# Substitutions in a minibinder against a RadC-like JAB domain protein

The target is a RadC-like JAB domain-containing protein from Actinomycetota.

Target sequence: MLETITPPIDVPRANLDPITTLSEKLAVFSLALMRPLRHETIVLCCDSSQRGVGIFAFDTKLKLTKIIDRIIGSAIKIESVATISLCTSRAGDSQLATDQSQFTTAKNRCQNAGITLTDWLLVAHGDVQILN

Starting binder: MLTILFRDGDESYEIEVDPSEYEGLTPLQIMIVVYYEMIESGELPKGARPRSVLADNPEVFEKILKD

Predicted structure:
């Protein structure tokens, strides 16, 4: 039981290659998120085999589409990025009314750049919502 | 070289590692291994979180994080 919560160094390698399931993505995002939770977005970049090739923390209140445009503008020069998964944490409600439209726009922009935006995890205290 | 950023509150920590020393590991796996090594050694405070990693392009890394 304790091994699944705080695994040894050699166990995390096996659990995070590839990164495909919700549980695996949450493990990565949970490691990167600040405590206590604040408003931030973590971007996980994976290659075509779903190996984690990049992670970025945006400790700002940038809109999702601005974050995506920045990643796309740089990811064209990083030939290994095939998919993107997102996690936004908030101190209040996990999901806002505009989140779905922003995710749809971001997903279309990624697709036009040859990148698949697979999901956006919305995290607040005691709550996780998933857009996909 | 691989650049890794960590943060604890308002304090930031940056290191560079040679990915060849971690043959067979992805940039994300290297970040995780290095993170736990530095926590265990005391080089990072226990509240620190790994924030960013990207392989072999510091110019691109800077452009992505520049806000």
């Amino acid at each position: 039981m304790l091994e699944t919560i705080t695994p040894p160094i050699d166990v995390p390698r096996a659990n995070l290659d590839p990164i495909t399931t919700l549980s695996e993505k949450l493990a990565v995002f949970s490691l990167a998120l600040m405590r206590p939770l604040r408003h931030e977005t973590i971007v996980l970049c994976c290659d075509s085999s779903q190996r984690g090739v990049g992670i970025f923390a945006f400790d700002t209140k940038l809109k999702l589409t601005k974050i995506i445009d920045r990643i796309i503008g740089s990811a064209i020069k990083i030939e290994s990025v095939a998919t993107i998964s997102l996690c936004t944490s908030r101190a209040g409600d996990s999901q806002l009314a505009t989140d779905q439209s922003q995710f749809t726009t971001a997903k279309n922009r990624c697709q036009n750049a040859g990148i698949t935006l697979t999901d956006w995890l919305l995290v607040a205290h005691g709550d996780v919502q998933i857009l996909n | 070289m691989l650049t890794i950023l960590f943060r604890d509150g308002d304090e930031s920590y940056e290191i560079e590692v040679d990915p060849s020393e971690y043959e067979g590991l992805t940039p994300l796996q290297i970040m995780i291994v290095v993170y736990y090594e530095m926590i265990e050694s005391g080089e990072l405070p226990k509240g620190a979180r790994p924030r960013s990693v990207l392989a072999d392009n510091p110019e691109v890394f800077e452009k992505i994080l520049k806000d």

All structures and effects here are computed by comparing modelled interfaces; none is measured.

1. The starting binder is the template, meaning the best design so far. R7G replaces a first-strand arginine that touches target Met34 and salt-bridges target Asp59; A55L replaces an alanine grazing target Val53. Which way does affinity shift? Prediction: Downward; it likely drops. Gly7 loses the salt bridge, a plausible cost, and Leu55 adds no real contact. The template stays.

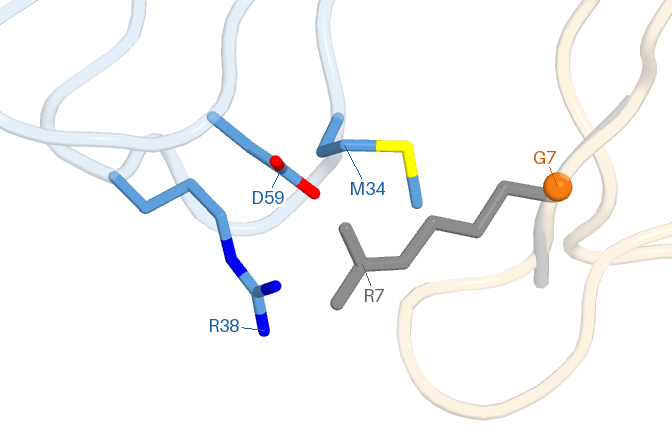
R7G beside target Met34, Arg38 and Asp59, with the old side chain gray, the new one orange and target residues blue. In every panel, a dashed line is a polar contact in that particular model; a bond that most other predictions lack is treated as absent in the text.

2. L28F, M31L and Y35F alter the first helix. Leu28 nestles among target Ile19, Val28, Gly52 and Ile55, while Met31 meets target Ile55 and Tyr35 target Leu31. Is this a stronger or weaker candidate? Prediction: Much weaker, it seems. No reliable binding arrangement emerges. All three remain hydrophobic, so shape may matter, with Phe28 perhaps too bulky.

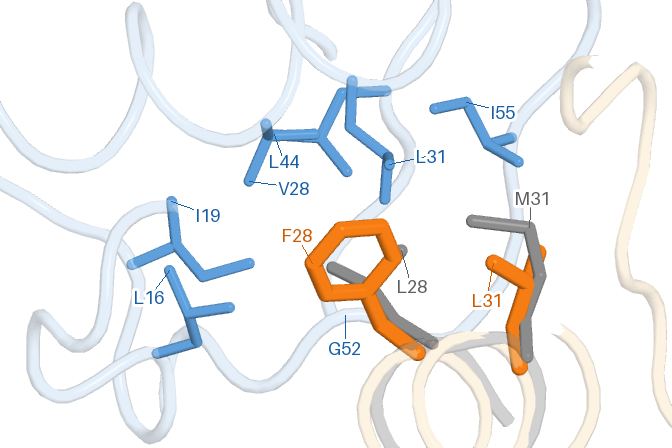
L28F and M31L near target Ile19, Val28 and Ile55.

3. L28E changes the same leucine, K63Q a second-helix lysine near target Lys77, and D67Y the terminal aspartate paired with target Arg70. Is it true that these impair recognition? Prediction: True, severely. The model cannot place the binder with confidence. Burying a carboxylate among hydrocarbon side chains probably outweighs any relief of lysine repulsion.

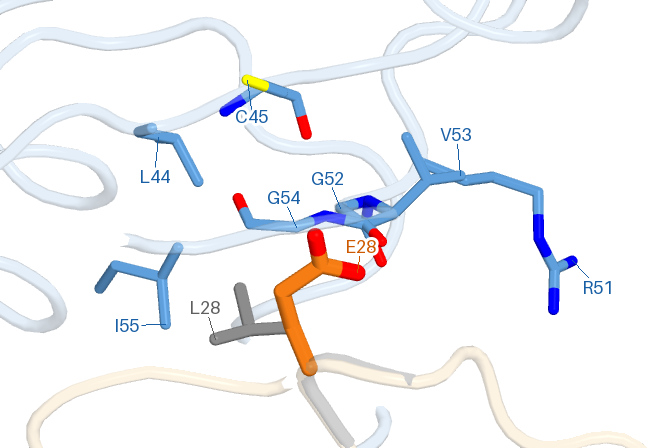
L28E overlaid on the earlier pose, near target Leu44, Gly52 and Ile55.

4. R51I, L54I and K63N come together. In the third strand, Arg51 salt-bridges target Glu40 and hydrogen-bonds to the backbone of target Ala32 and Ala57; Leu54 touches target Phe56 and Ile78. Where does affinity move? Prediction: Sharply downward. The binding geometry becomes uncertain. Isoleucine cannot supply arginine's charge or side-chain hydrogen bonds, making R51I the leading suspect.

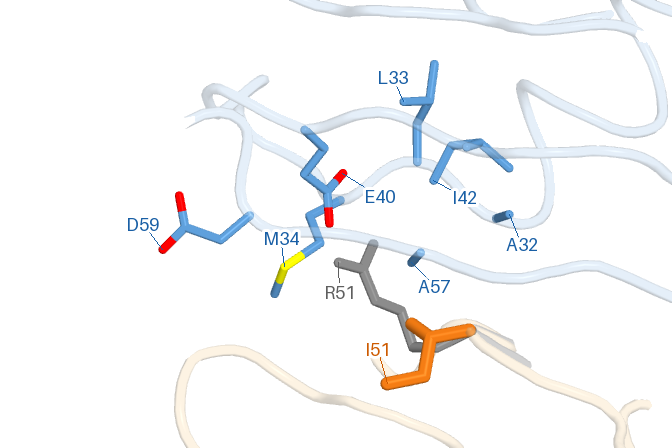
R51I near target Ala32, Glu40 and Ala57.

5. L2V changes a first-strand residue with no lasting target contact, and L54M the leucine against target Phe56 and Ile78. Stronger candidate or weaker? Prediction: Stronger, it seems. Met54 rests on target Phe56, Val2 stays clear, and the Ile64 backbone bonds to target Arg70 as Asp67 loses its salt bridge. Flexible methionine may settle better here, though its effect is not isolated. Both substitutions enter the template.

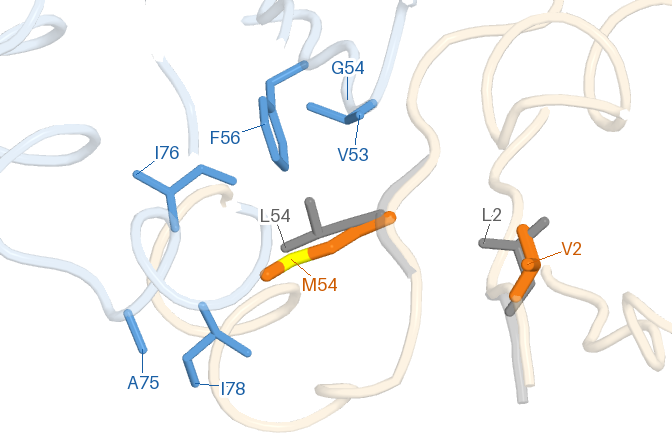
L54M and L2V, with target Phe56 and Ile78.

6. M31F replaces the methionine on target Ile55, and S52L a third-strand serine bonded to the backbone of target Ala57. Would recognition suffer? Prediction: Yes, greatly. No dependable complex forms in the model. Either larger side chain could crowd the place where binder and target strands pair.

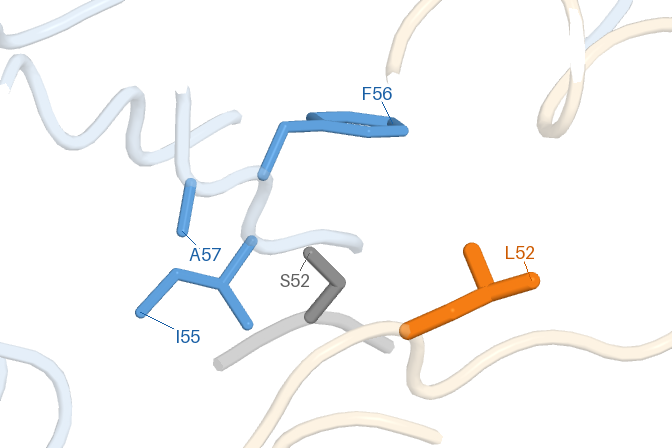
S52L beside target Ile55, Phe56 and Ala57.

7. D8Y alters a residue without steady target contact, T26S a loop threonine against target Arg51, and D67N an aspartate now only brushing target Thr60 and Arg70. In which direction does affinity go? Prediction: Likely downward. Ser26 bonds to the backbone of target Gly52, and Tyr8 stays unengaged. Arg7 trades target Asp59 for Glu40, while Leu28 loses target Ile19; these shifts may outweigh the gain.

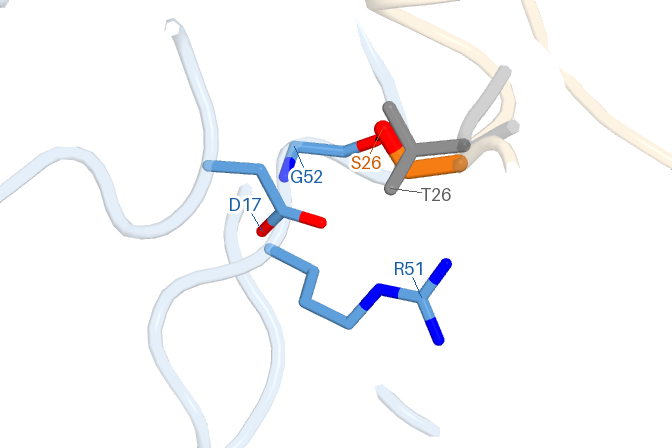
T26S near target Asp17, Arg51 and Gly52.

8. P50K replaces a third-strand proline against target Leu31, and K66R a tail lysine whose backbone bonds to target Arg70. Does the candidate become stronger or weaker? Prediction: Far weaker, apparently. Its placement is unreliable. Arginine could keep the backbone bond, so suspicion falls on exchanging a rigid, nonpolar ring for a charge beside target Leu31.

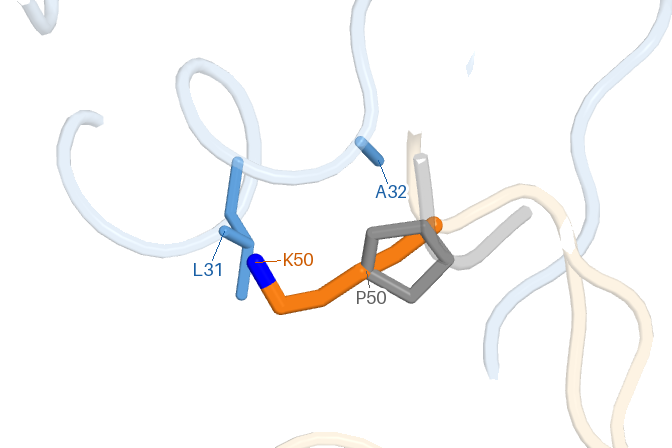
P50K overlaid on the earlier pose, beside target Leu31 and Ala32.

9. T26I changes the threonine on target Arg51, and A55L an alanine now skimming target Glu79. Is it true that recognition is impaired? Prediction: True. Ile26 touches target Arg51 and Gly52, but Leu55 finds no steady partner. Ile32 loses target Leu31 and Tyr36 loses target Ile9, suggesting a less snug first helix.

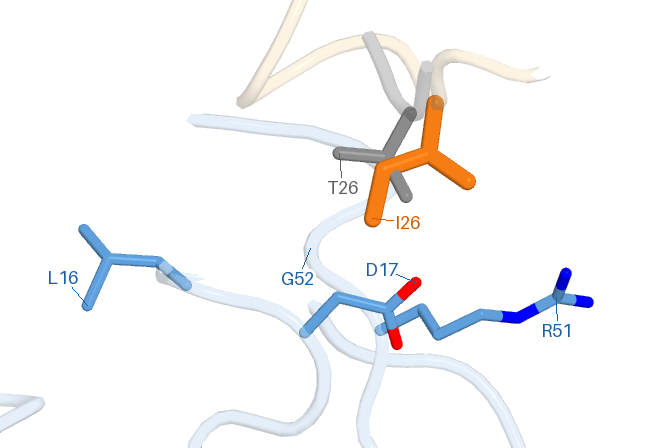
T26I near target Asp17, Arg51 and Gly52.

10. D56E and N57Y alter the loop after the third strand, where Asp56 lies near like-charged target Glu79 and Asn57 grazes target Ile78. Which way does affinity shift? Prediction: It likely drops. The charge clash disappears and Tyr57 lies against target Ile78, yet Ile32 and Tyr36 lose the same contacts as in step 9. Local gains may come at the first helix's expense.

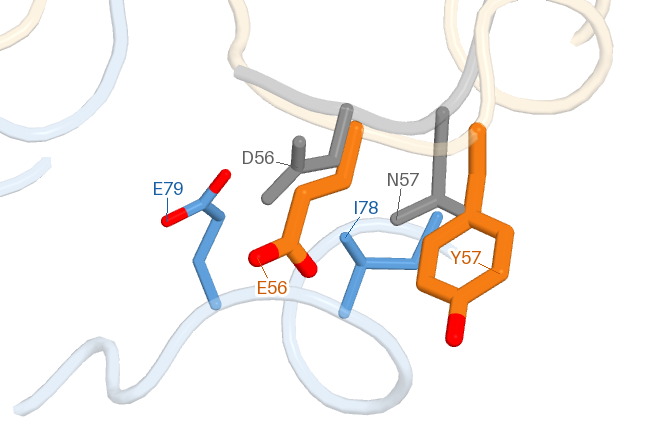
D56E and N57Y beside target Ile78 and Glu79.

11. Q29A removes a first-helix hydrogen bond to the backbone of target Arg13. V53Y replaces a valine that sits on target Gly54 and Ile55 and pairs backbones with the latter. Stronger or weaker? Prediction: Much weaker, it seems. The model finds no convincing fit. Tyrosine may pry the paired strands apart, and the lost glutamine could contribute.

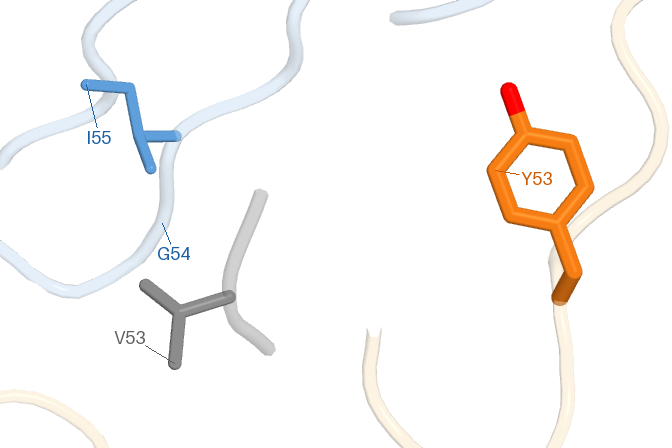
V53Y overlaid on the earlier pose, beside target Gly54 and Ile55.

12. E40V changes a first-helix glutamate just reaching target Ile9, and R51K the arginine paired with target Glu40. Do these harm recognition? Prediction: Yes, badly. The binder has no well-defined position. Lysine keeps the charge but lacks the branched guanidinium group, which may be needed to reach target Glu40 and Ala32 together.

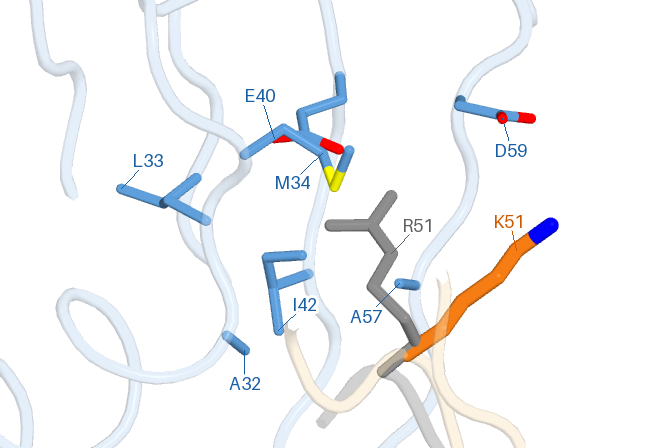
R51K overlaid on the earlier pose, near target Ala32, Glu40 and Ala57.

13. G9M replaces a loop glycine grazing target Met34, and T26A the threonine on target Arg51. Where does affinity move? Prediction: Neither direction; it is likely about unchanged. Both contacts persist, and Gln29 picks up target Asp17 and Arg51. The threonine hydroxyl appears dispensable in this pairing. The template is kept.

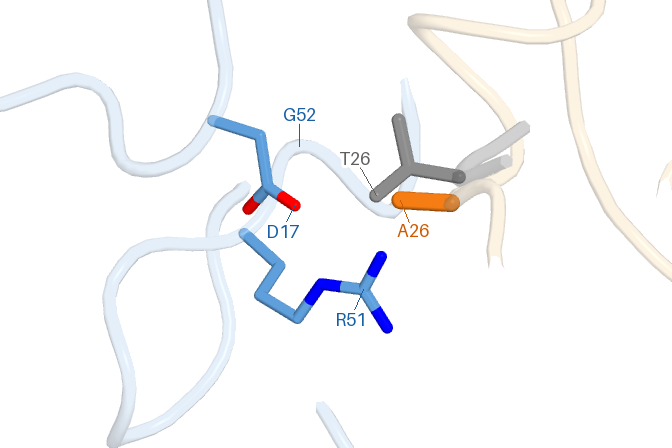
T26A near target Asp17, Arg51 and Gly52.

14. L28I changes the leucine against target Ile19, Val28 and Gly52. R49Q replaces a third-strand arginine touching target Met34 near like-charged Arg35. Is the candidate stronger or weaker? Prediction: Far weaker, it seems. Gln49 bonds to the backbone of target Leu33, while Ile28 exchanges target Val28 for Gly54. Branching nearer the backbone may keep isoleucine from filling the pocket, though R49Q could share responsibility.

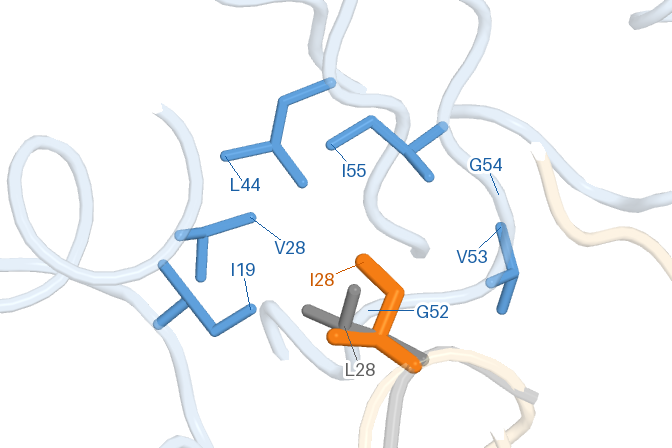
L28I among target Ile19, Val28, Gly52 and Gly54.

15. L25K replaces a loop leucine on target Arg13, S52G the serine bonded to target Ala57, and D67N the loosely engaged terminal aspartate. Is it true that recognition is impaired? Prediction: Not true; it would improve. Lys25 leaves the interface, while Gly52 and Asn67 make only glancing contact. However, Ile32 gains target Val11, and Tyr36 moves from target Ile9 to Leu31. Glycine may permit closer seating, but no substitution is isolated. All three enter the template.

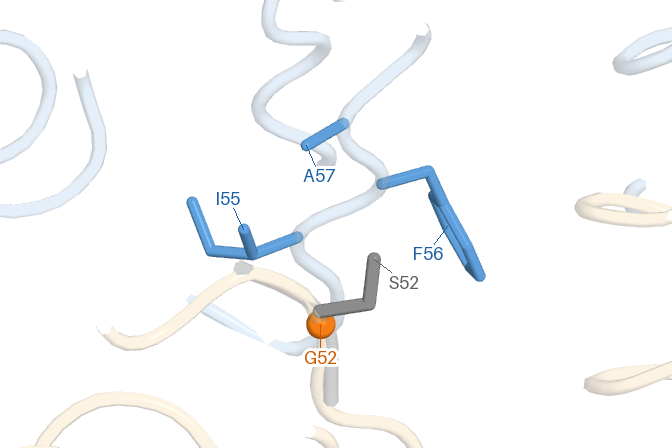
S52G beside target Ile55, Phe56 and Ala57.

16. Y35R replaces the tyrosine on target Leu31, and R51Q the arginine paired with target Glu40. Which way does affinity go? Prediction: Steeply downward. No trustworthy arrangement remains. Neutral glutamine cannot form the salt bridge, and Arg35 probably brings unwelcome charge to a hydrophobic patch.

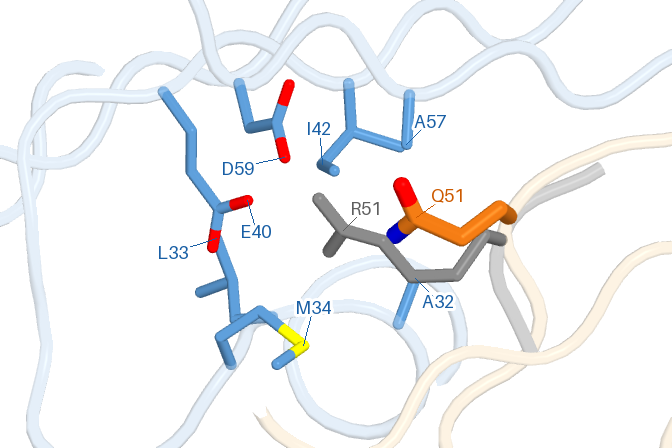
R51Q overlaid on the earlier pose, near target Ala32, Glu40 and Ala57.

17. T26S changes the threonine now touching target Asp17 and Arg51, and V60F a second-helix valine on target Ile78. Stronger candidate or weaker? Prediction: Weaker, it seems. Ser26 hydrogen-bonds to target Asp17 and Gly52, and Phe60 spreads across target Phe56, Ser74, Ala75 and Ile78. Gln29, however, loses its bonds to target Asn15, which may offset those gains.

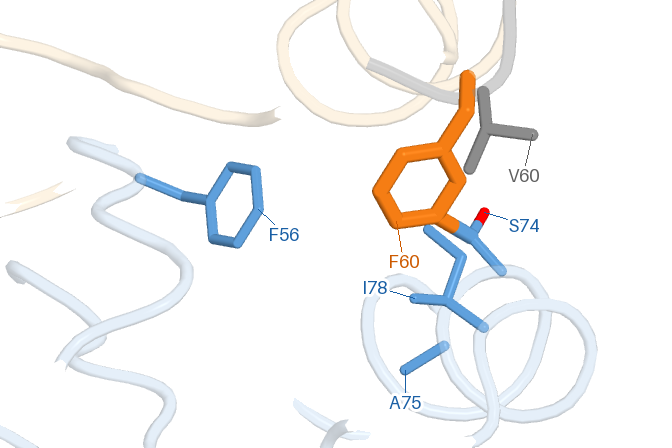
V60F against target Phe56, Ser74, Ala75 and Ile78.

The best design is the template from step 15, carrying L2V, L25K, S52G, L54M and D67N. Its modelled interface is confident, and it is predicted to bind far better than the start.

Final binder: MVTILFRDGDESYEIEVDPSEYEGKTPLQIMIVVYYEMIESGELPKGARPRGVMADNPEVFEKILKN

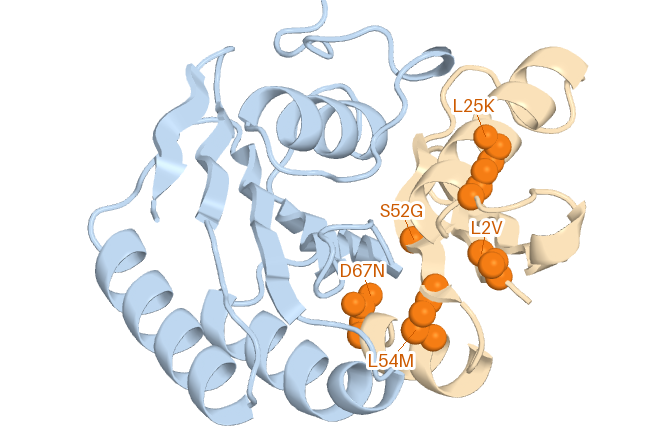
The final complex, with the target pale blue, the binder pale orange and side chains differing from the start as orange spheres.

Because substitutions always come in groups, single-position preferences are inferences. The predictions favor a binder strand paired with target Ile55 and Ala57. Along it, they favor Pro50 against target Leu31 and Ala32, Arg51 reaching target Glu40, a tiny residue at 52, compact Val53, and Met54 on target Phe56 and Ile78.

In the first helix, they favor leucine specifically at 28, in the pocket of target Ile19, Val28 and Ile55. Met31 covers target Ile55, while Ile32, Tyr35 and Tyr36 gather around target Leu31. The second helix shields target Phe56 with hydrophobic Phe61, Ile64 and Leu65. At the edges, Arg7 pairs with target Asp59 and Gln29 bonds to target Asn15.

The predictions disfavor replacing binder Leu28 or Arg51, even conservatively, adding bulk at 52 or 53, and putting charge against the hydrophobic patches. Extra peripheral contacts appear to be of little use when the first helix loses its own.